# Mutational analysis of a minibinder against a Halorubraceae phosphatase

An arginine on a target helix, ringed by acidic and hydrophobic binder side chains, is the most distinctive residue of the site examined here. The target is a dual specificity protein phosphatase family protein from Halorubraceae, or possibly one domain of it, and the binder has 65 residues. All structures and outcomes come from computational models, and none has been checked by experiment.

Target sequence: MNEIIPHLHIGDARTARALSEIDNPFDEVVTVGYARVLGRECPRESTTGDEFVFPDGPHEYETFEAAADYVLDAVESGEVTFVHCQAGVSRSCSVCAAVLAVHSGVDVDEARRRVKQVRPRVDPEQEVWSSATRYVDEHPRTD

Starting binder sequence: SINLTPEELTQLKLAFTSRFDEIGQELEEEAKEKGYSEDEVDAMFDVESRIVAKKYNYLMKKLSQ

This is the structural model for those sequences.
Amino acid sequence: MNEIIPHLHIGDARTARALSEIDNPFDEVVTVGYARVLGRECPRESTTGDEFVFPDGPHEYETFEAAADYVLDAVESGEVTFVHCQAGVSRSCSVCAAVLAVHSGVDVDEARRRVKQVRPRVDPEQEVWSSATRYVDEHPRTD
Amino acid sequence: SINLTPEELTQLKLAFTSRFDEIGQELEEEAKEKGYSEDEVDAMFDVESRIVAKKYNYLMKKLSQ
Repeated sequence: MNEIIPHLHIGDARTARALSEIDNPFDEVVTVGYARVLGRECPRESTTGDEFVFPDGPHEYETFEAAADYVLDAVESGEVTFVHCQAGVSRSCSVCAAVLAVHSGVDVDEARRRVKQVRPRVDPEQEVWSSATRYVDEHPRTD
Repeated sequence: SINLTPEELTQLKLAFTSRFDEIGQELEEEAKEKGYSEDEVDAMFDVESRIVAKKYNYLMKKLSQ
């Protein structure tokens, strides 16, 4: 996984699964995707289970919004938070960028650039990224 | 003796978790070259991550003495 800011980290489902092998350093392990359709299990260390999981494509905005709200609350409460999807490329990037934009008061494109700086392989799907931009537009930035 | 604050322990653990991501990336690159399936990559990752976790757990136990 990669640190975006001290309280916000991004990664994949393999890393989330491996946390069960060590003393897990995260207060929150927020799952927004994993290969459930292929019969994989949600990582055991996930603190949110399936509540915020959504497809990497067309999805319910309300699920994205709920995930972003949960992560933002955790970050602003000072919790060490890990957000992951299956590959750490699209869903987790979009949620993290939306949260970072609102939390840090930067536009969502700058937030995406900062996520890409720490995790170069991010490349979100258009439908998921549209939810990130909508989230930032609809949620006032913190001063 | 060595005494780490809770914050220093957290930073050490966070630095260690970066190694899991590196293992995954290395295996994904090898899979592209050799044609390993997702299941094969997951199995190889589980083996490698457990080896690395055992070394980490041993070190963390020594630090708590």

The arginine is target Arg14, which forms salt bridges with binder Glu28, Glu38 and Asp42. The binder's first helix lies across target Met1, Ile22, Pro25 and Phe26, while its second runs past target Arg17, Ala18 and Glu21. Each variant is made from, and compared with, the best design so far, called the template. All mutations are in the binder.

## T17Y

Predicted binding by the T17Y variant trails far behind that of the template. Binder Thr17, in the first helix, rests against target Met1 and Pro25, whereas the tyrosine variant yields no reliable model of the complex. The space between these target residues is probably too tight for a large aromatic ring.

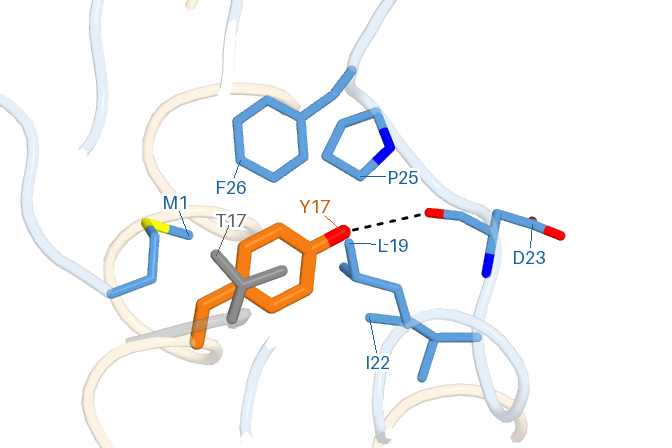
T17Y near target Met1, Leu19, Pro25 and Phe26, with the old side chain in gray, the new one in orange and target residues in blue. Each close-up shows one of several predicted models, with close polar atoms joined by dashes; the text goes by what most predictions agree on, which may be fewer bonds.

## L14F

With L14F, the modelled hold of the binder on the target loosens. Binder Leu14, a turn earlier in the same helix, sits against target His9, Pro25, Phe26 and Val80. Phenylalanine keeps these partners and adds target Met1, and binder Tyr56 gains a hydrogen bond to the backbone of target Asp23. The contacts do not explain the decline, though a rigid ring may fit this patch less comfortably than leucine.

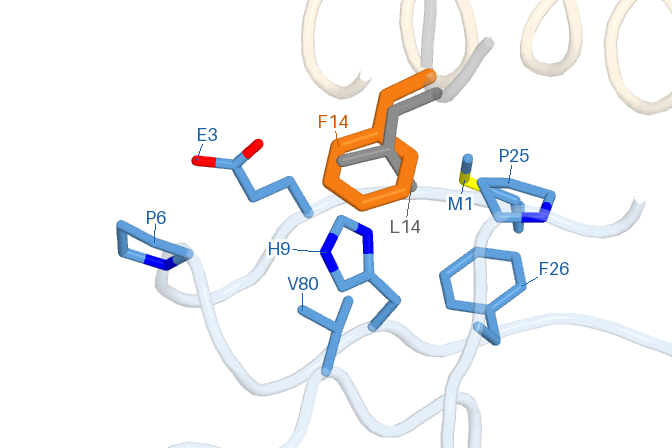
L14F among target Met1, His9, Pro25, Phe26 and Val80.

## L14E

Should the binder carry L14E, its affinity for the target is expected to fall sharply. The contacts of binder Leu14 give way to a complex that cannot be modelled with confidence. A carboxylate is costly to strip of water, and the largely nonpolar patch around target Pro25, Phe26 and Val80 probably offers little in return.

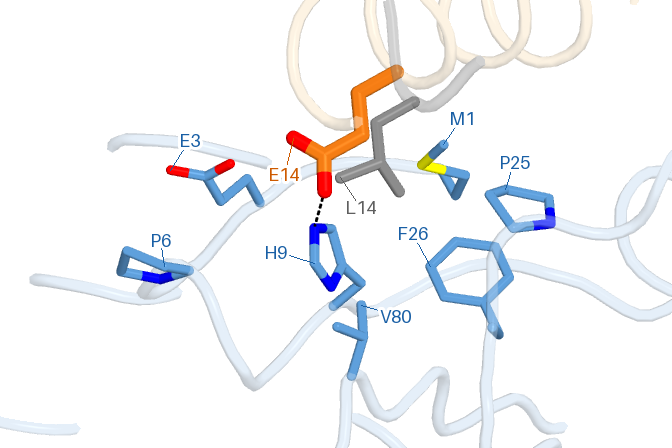
L14E beside target His9, Pro25, Phe26 and Val80.

## F20G

The computed effect of F20G is a large reduction in binding. Binder Phe20, in the first helix, covers target Thr15, Ala18 and Ile22, and without its ring no dependable binding arrangement emerges. Glycine likely leaves that surface uncovered and may also destabilize the helix.

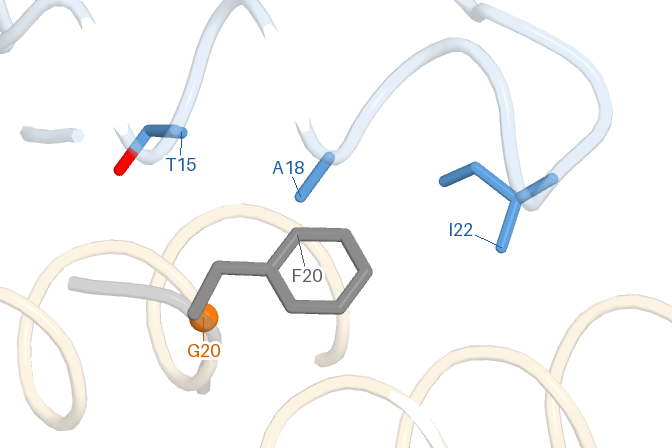
F20G, with the variant laid onto the earlier design's pose, near target Thr15, Ala18 and Ile22.

## F20Q

The F20Q variant falls far short of the template in predicted binding. Glutamine suits a helix and has a side chain of moderate length, yet the position of the binder on the target is again uncertain. Together with the glycine result, this suggests that target Thr15, Ala18 and Ile22 need the broad nonpolar face that binder Phe20 supplies.

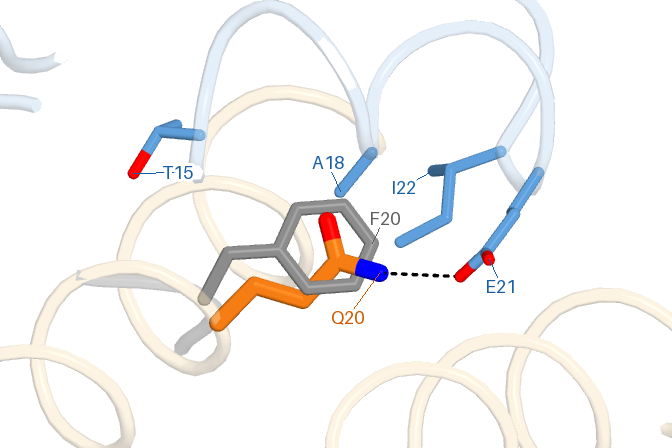
F20Q near target Thr15, Ala18, Glu21 and Ile22.

## L14V and F20T

With L14V and F20T together, the binder's predicted grip weakens greatly. No trustworthy complex is obtained. Both mutations install smaller, β-branched side chains, which may fail to reach target Pro25 and Phe26 from position 14, or Ala18 and Ile22 from position 20. Their separate contributions are unknown.

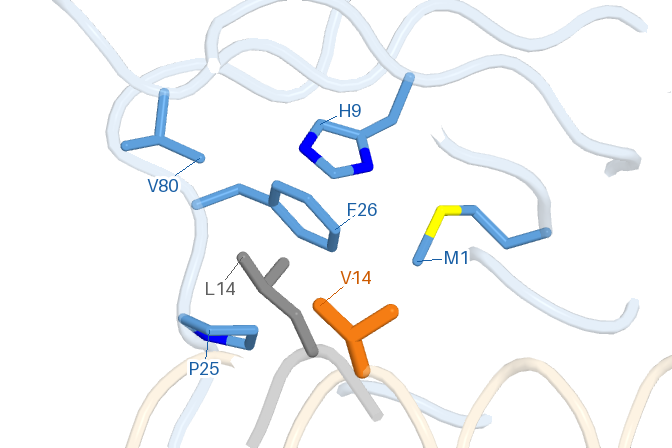
L14V, one mutation of the pair, near target His9, Pro25, Phe26 and Val80.

## S18L

If the binder carries S18L, its computed affinity holds about steady. Binder Ser18, in the first helix, only grazes target Met1, and leucine makes similarly light contact with Met1 and Asn2. The position appears too peripheral for added hydrophobic bulk to become usefully buried.

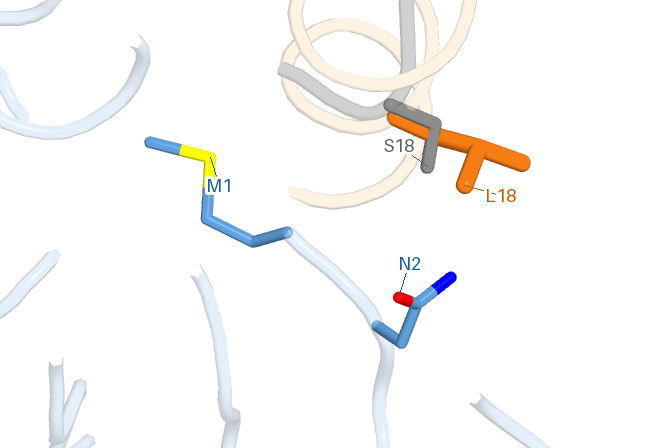
S18L next to target Met1 and Asn2.

## L14V and F45L

Combining L14V with F45L sharply reduces predicted binding. In the template, binder Leu14 meets the patch around target Pro25, and binder Phe45, in the second helix, lies against target Arg14 and Ala18. The variant has no well-defined bound position. Shrinking a hydrophobic side chain on each helix may remove too much packing, but neither mutation is isolated here.

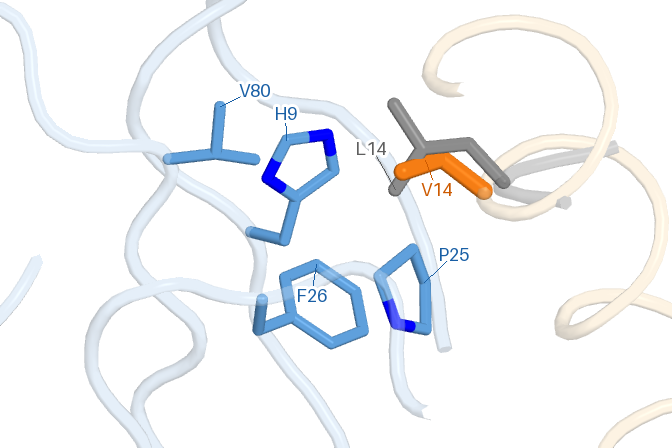
L14V, from the variant that also carries F45L, near target His9, Pro25, Phe26 and Val80.

## E28L

Modelled binding by the E28L variant resembles that of the template. Binder Glu28, late in the first helix, forms a salt bridge with target Arg14, which leucine merely brushes. Binder Gln25 meanwhile gains a hydrogen bond to target Arg121. That bond may offset the loss, or the other acidic residues around Arg14 may make this salt bridge dispensable.

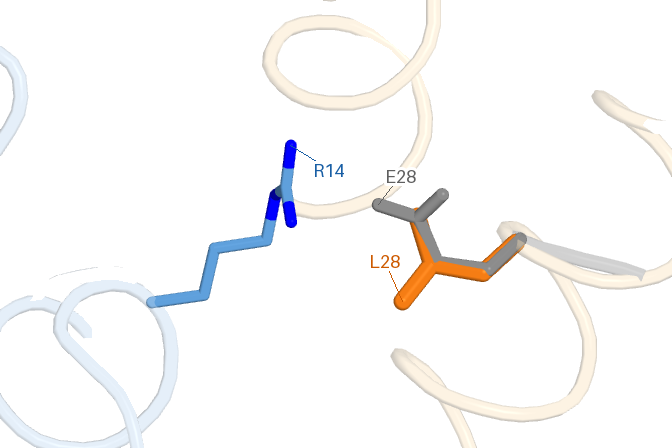
E28L beside target Arg14.

## K54D

With K54D, the predicted hold on the target is essentially unchanged. Neither lysine nor aspartate at this second-helix position makes lasting contact with the target. Elsewhere, binder Arg50 loses its salt bridge with target Glu21, while binder Tyr56 gains packing against target Asp23 and a hydrogen bond to its backbone. These shifts may roughly cancel.

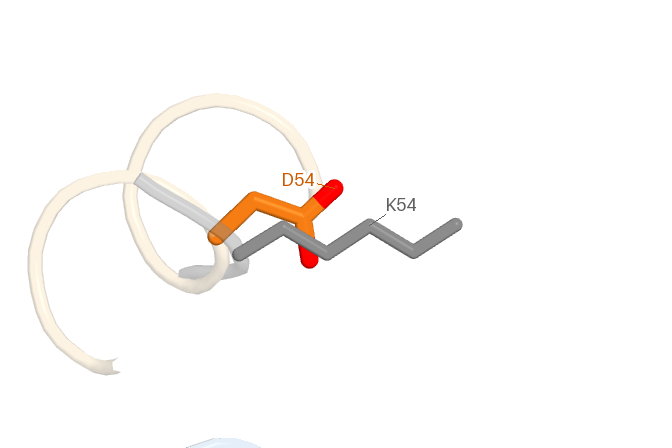
K54D, with no target residue close enough to be drawn.

## F45I

Should the binder carry F45I, its affinity is predicted to drop steeply. Binder Phe45 lies against target Arg14 and Ala18, but with isoleucine the complex is no longer reliably defined. Hydrophobicity alone therefore seems insufficient. A flat ring can lie along an arginine side chain in a way that a shorter, branched group probably cannot.

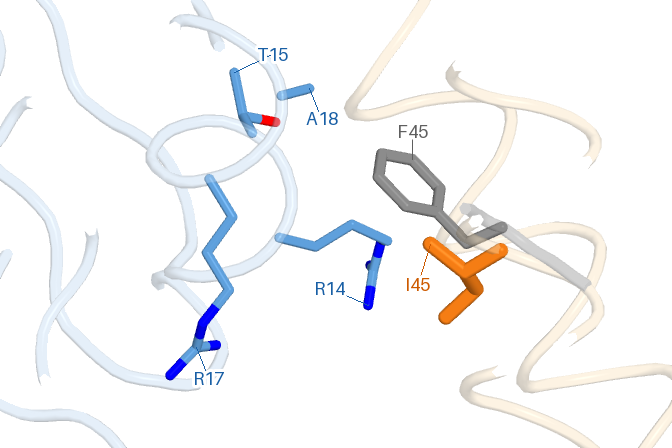
F45I near target Arg14, Thr15, Arg17 and Ala18.

## L14I and Y56R

The pairing of L14I and Y56R greatly reduces computed binding. The model gives no convincing placement of the binder. Isoleucine moves the branch point of binder residue 14 toward the backbone, which may spoil its fit near target Phe26. Arginine puts a charge where binder Tyr56, in the second helix, meets nonpolar target Ile22. Either mutation or both could be responsible.

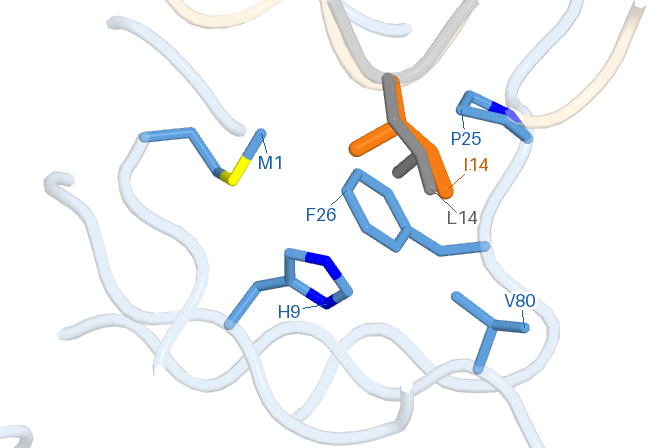
L14I, from the variant that also carries Y56R, near target Met1, His9, Pro25, Phe26 and Val80.

## Y56S

Predicted binding by the Y56S variant surpasses that of the template. Serine has only a glancing contact with target Ile22, against which binder Tyr56 packs, so the gain seems to arise elsewhere. Binder Thr17 trades target Pro25 for Leu19 and Phe26, and binder Asp21 gains a hydrogen bond to the backbone of target Met1. Binder Leu14 no longer packs against target Val80, nor binder Arg50 against target Glu21. Removing the bulky ring may let the first helix settle into a better position. Y56S is carried forward.

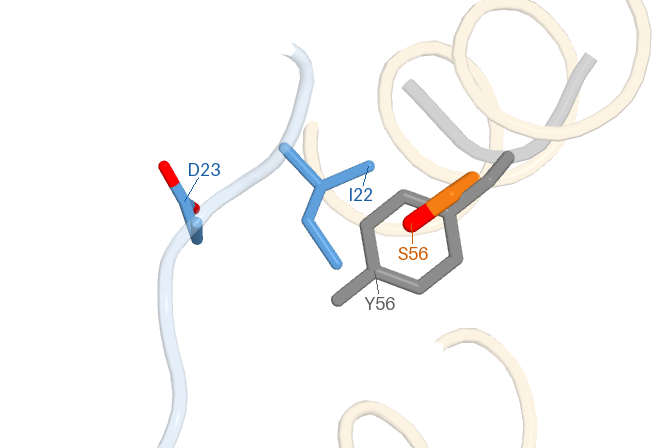
Y56S near target Ile22 and Asp23.

## G24S

With G24S added to the Y56S template, the modelled hold on the target tightens. Binder Gly24, in the first helix, has no stable target contact. Serine hydrogen bonds to target Asp12 and Arg14 and rests against Arg14. Binder Val41 also gains packing on that arginine, although binder Asp21 loses its bond to the target Met1 backbone. A small, neutral hydroxyl can both donate and accept hydrogen bonds, which plausibly suits this pair of opposite charges. G24S joins the template.

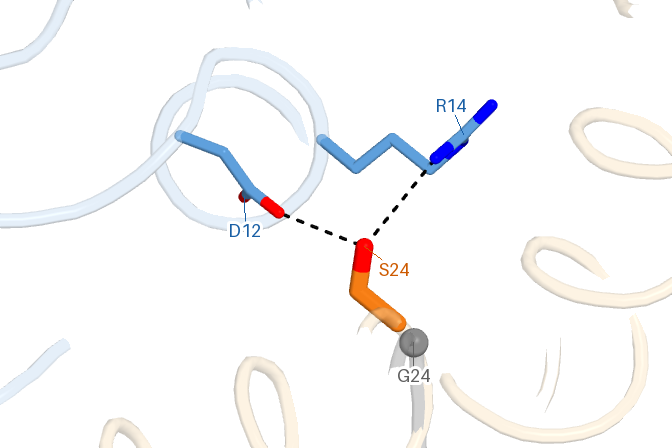
G24S next to target Asp12 and Arg14.

## S24D

If the template acquires S24D, its expected affinity falls sharply. Aspartate forms salt bridges with target Arg14 and Arg121 and packs against Thr15, but it replaces the serine's hydrogen bond to target Asp12 with a close approach of like charges. The first helix also loses packing, between binder Leu14 and target Met1 and between binder Thr17 and target Leu19 and Phe26. Repulsion and the shifted fit apparently outweigh the salt bridges and the other new contacts, and serine is retained.

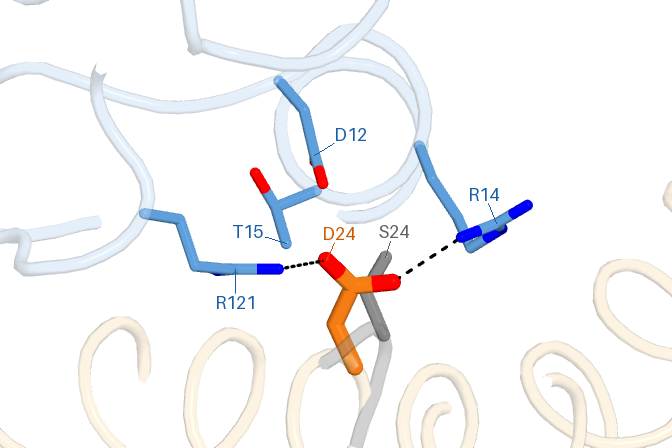
S24D among target Asp12, Arg14, Thr15 and Arg121.

## T17V and E29D

Together, T17V and E29D improve predicted binding. Valine keeps the contacts of binder Thr17 with target Met1, Leu19 and Phe26 and adds Pro25. Binder Asp29, late in the first helix, just reaches target Arg121, whereas Glu29 has no persistent partner. Binder Asp21 also regains its hydrogen bond to the target Met1 backbone. Valine resembles threonine in shape, with a methyl in place of the hydroxyl, so it plausibly suits a nonpolar space that seems too small for tyrosine. The gain cannot be assigned to either mutation alone, and both are carried forward.

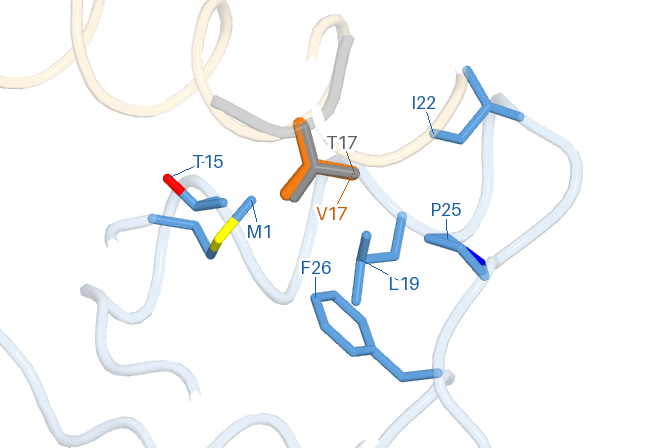
T17V, one mutation of the pair, among target Met1, Leu19, Pro25 and Phe26.

## A31G and Y36W

The variant with A31G and Y36W is comparable to the template in computed binding. Binder position 31 lies in the first helix and position 36 in the following loop. Neither engages the target before or after mutation, which probably explains the tolerance. The template stays as it is.

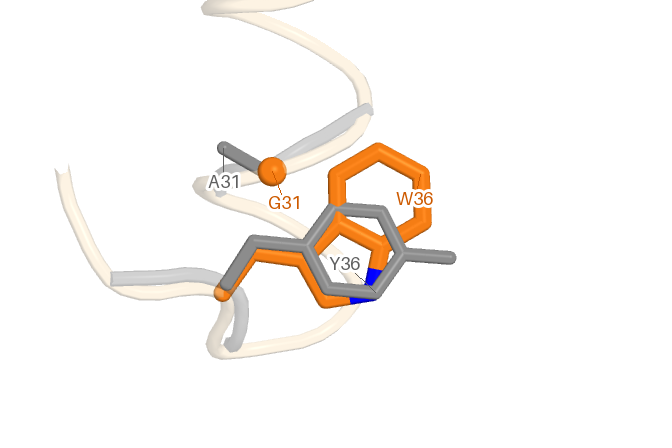
A31G and Y36W, with no target residue near enough to be shown.

## L14I and S24Q

With L14I and S24Q, the predicted hold on the target loosens greatly. Isoleucine keeps the contacts of binder Leu14 with target Met1, Pro25 and Phe26 and adds His9. Glutamine still bonds to and packs against target Arg14, but lacks the serine's hydrogen bond to Asp12. Binder Asp21 also loses a backbone hydrogen bond to target Thr15. The longer side chain at position 24 may push the helix away, although a poor isoleucine fit could also contribute. Neither mutation is kept.

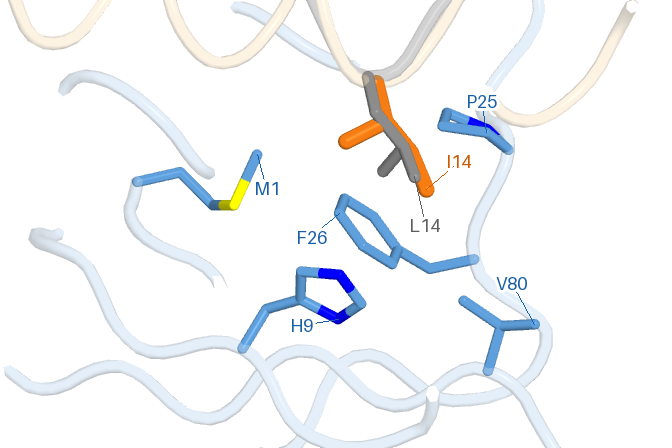
L14I, from the variant that also carries S24Q, near target Met1, His9, Pro25 and Phe26.

## The best design

The best design overall carries T17V, G24S, E29D and Y56S. Its interface is modelled with confidence, and its predicted binding is far better than that of the starting design.

Final binder sequence: SINLTPEELTQLKLAFVSRFDEISQELEDEAKEKGYSEDEVDAMFDVESRIVAKKSNYLMKKLSQ

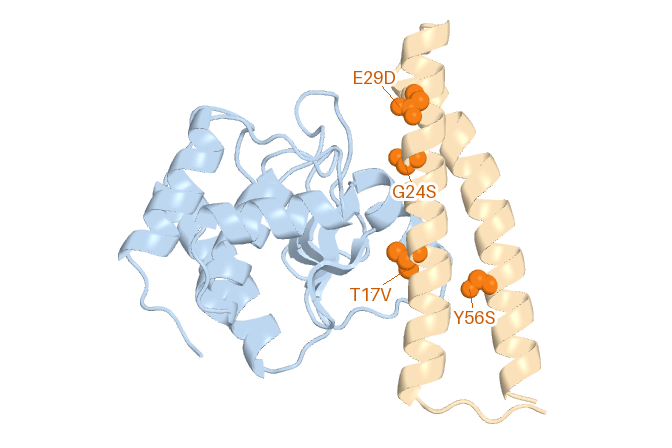
The whole final complex, with the target in pale blue, the binder in pale orange and the side chains that differ from the start as orange spheres.

## What the target wants from a binder

The predictions favor closely fitted hydrophobic side chains on both binder helices. Leucine at position 14 and a compact residue such as valine at 17 cover the patch formed by target Met1, Leu19, Pro25 and Phe26. Phenylalanine is preferred at position 20, over target Thr15, Ala18 and Ile22, and at 45, against target Arg14 and Ala18.

Among the polar positions, the models favor serine at 24, bridging target Asp12 and Arg14, and serine over tyrosine at 56. Binder Glu38, Asp39, Asp42 and Asp46 complement target Arg14, Arg17 and Arg40, and binder Asp21 pairs with target Arg119, although none of these acidic residues is tested by mutation. Binder positions 18, 28, 31, 36 and 54 tolerate the substitutions tried.

The predictions argue against an aromatic ring at position 14 or 17, an acidic residue at 14 or at 24 beside target Asp12, and the loss of either phenylalanine ring at 20 or 45. Valine or isoleucine at 14 and glutamine at 24 also warrant caution, though they appear only in combination with other mutations. At this site, the models favor a good match of shape and charge over simply adding contacts.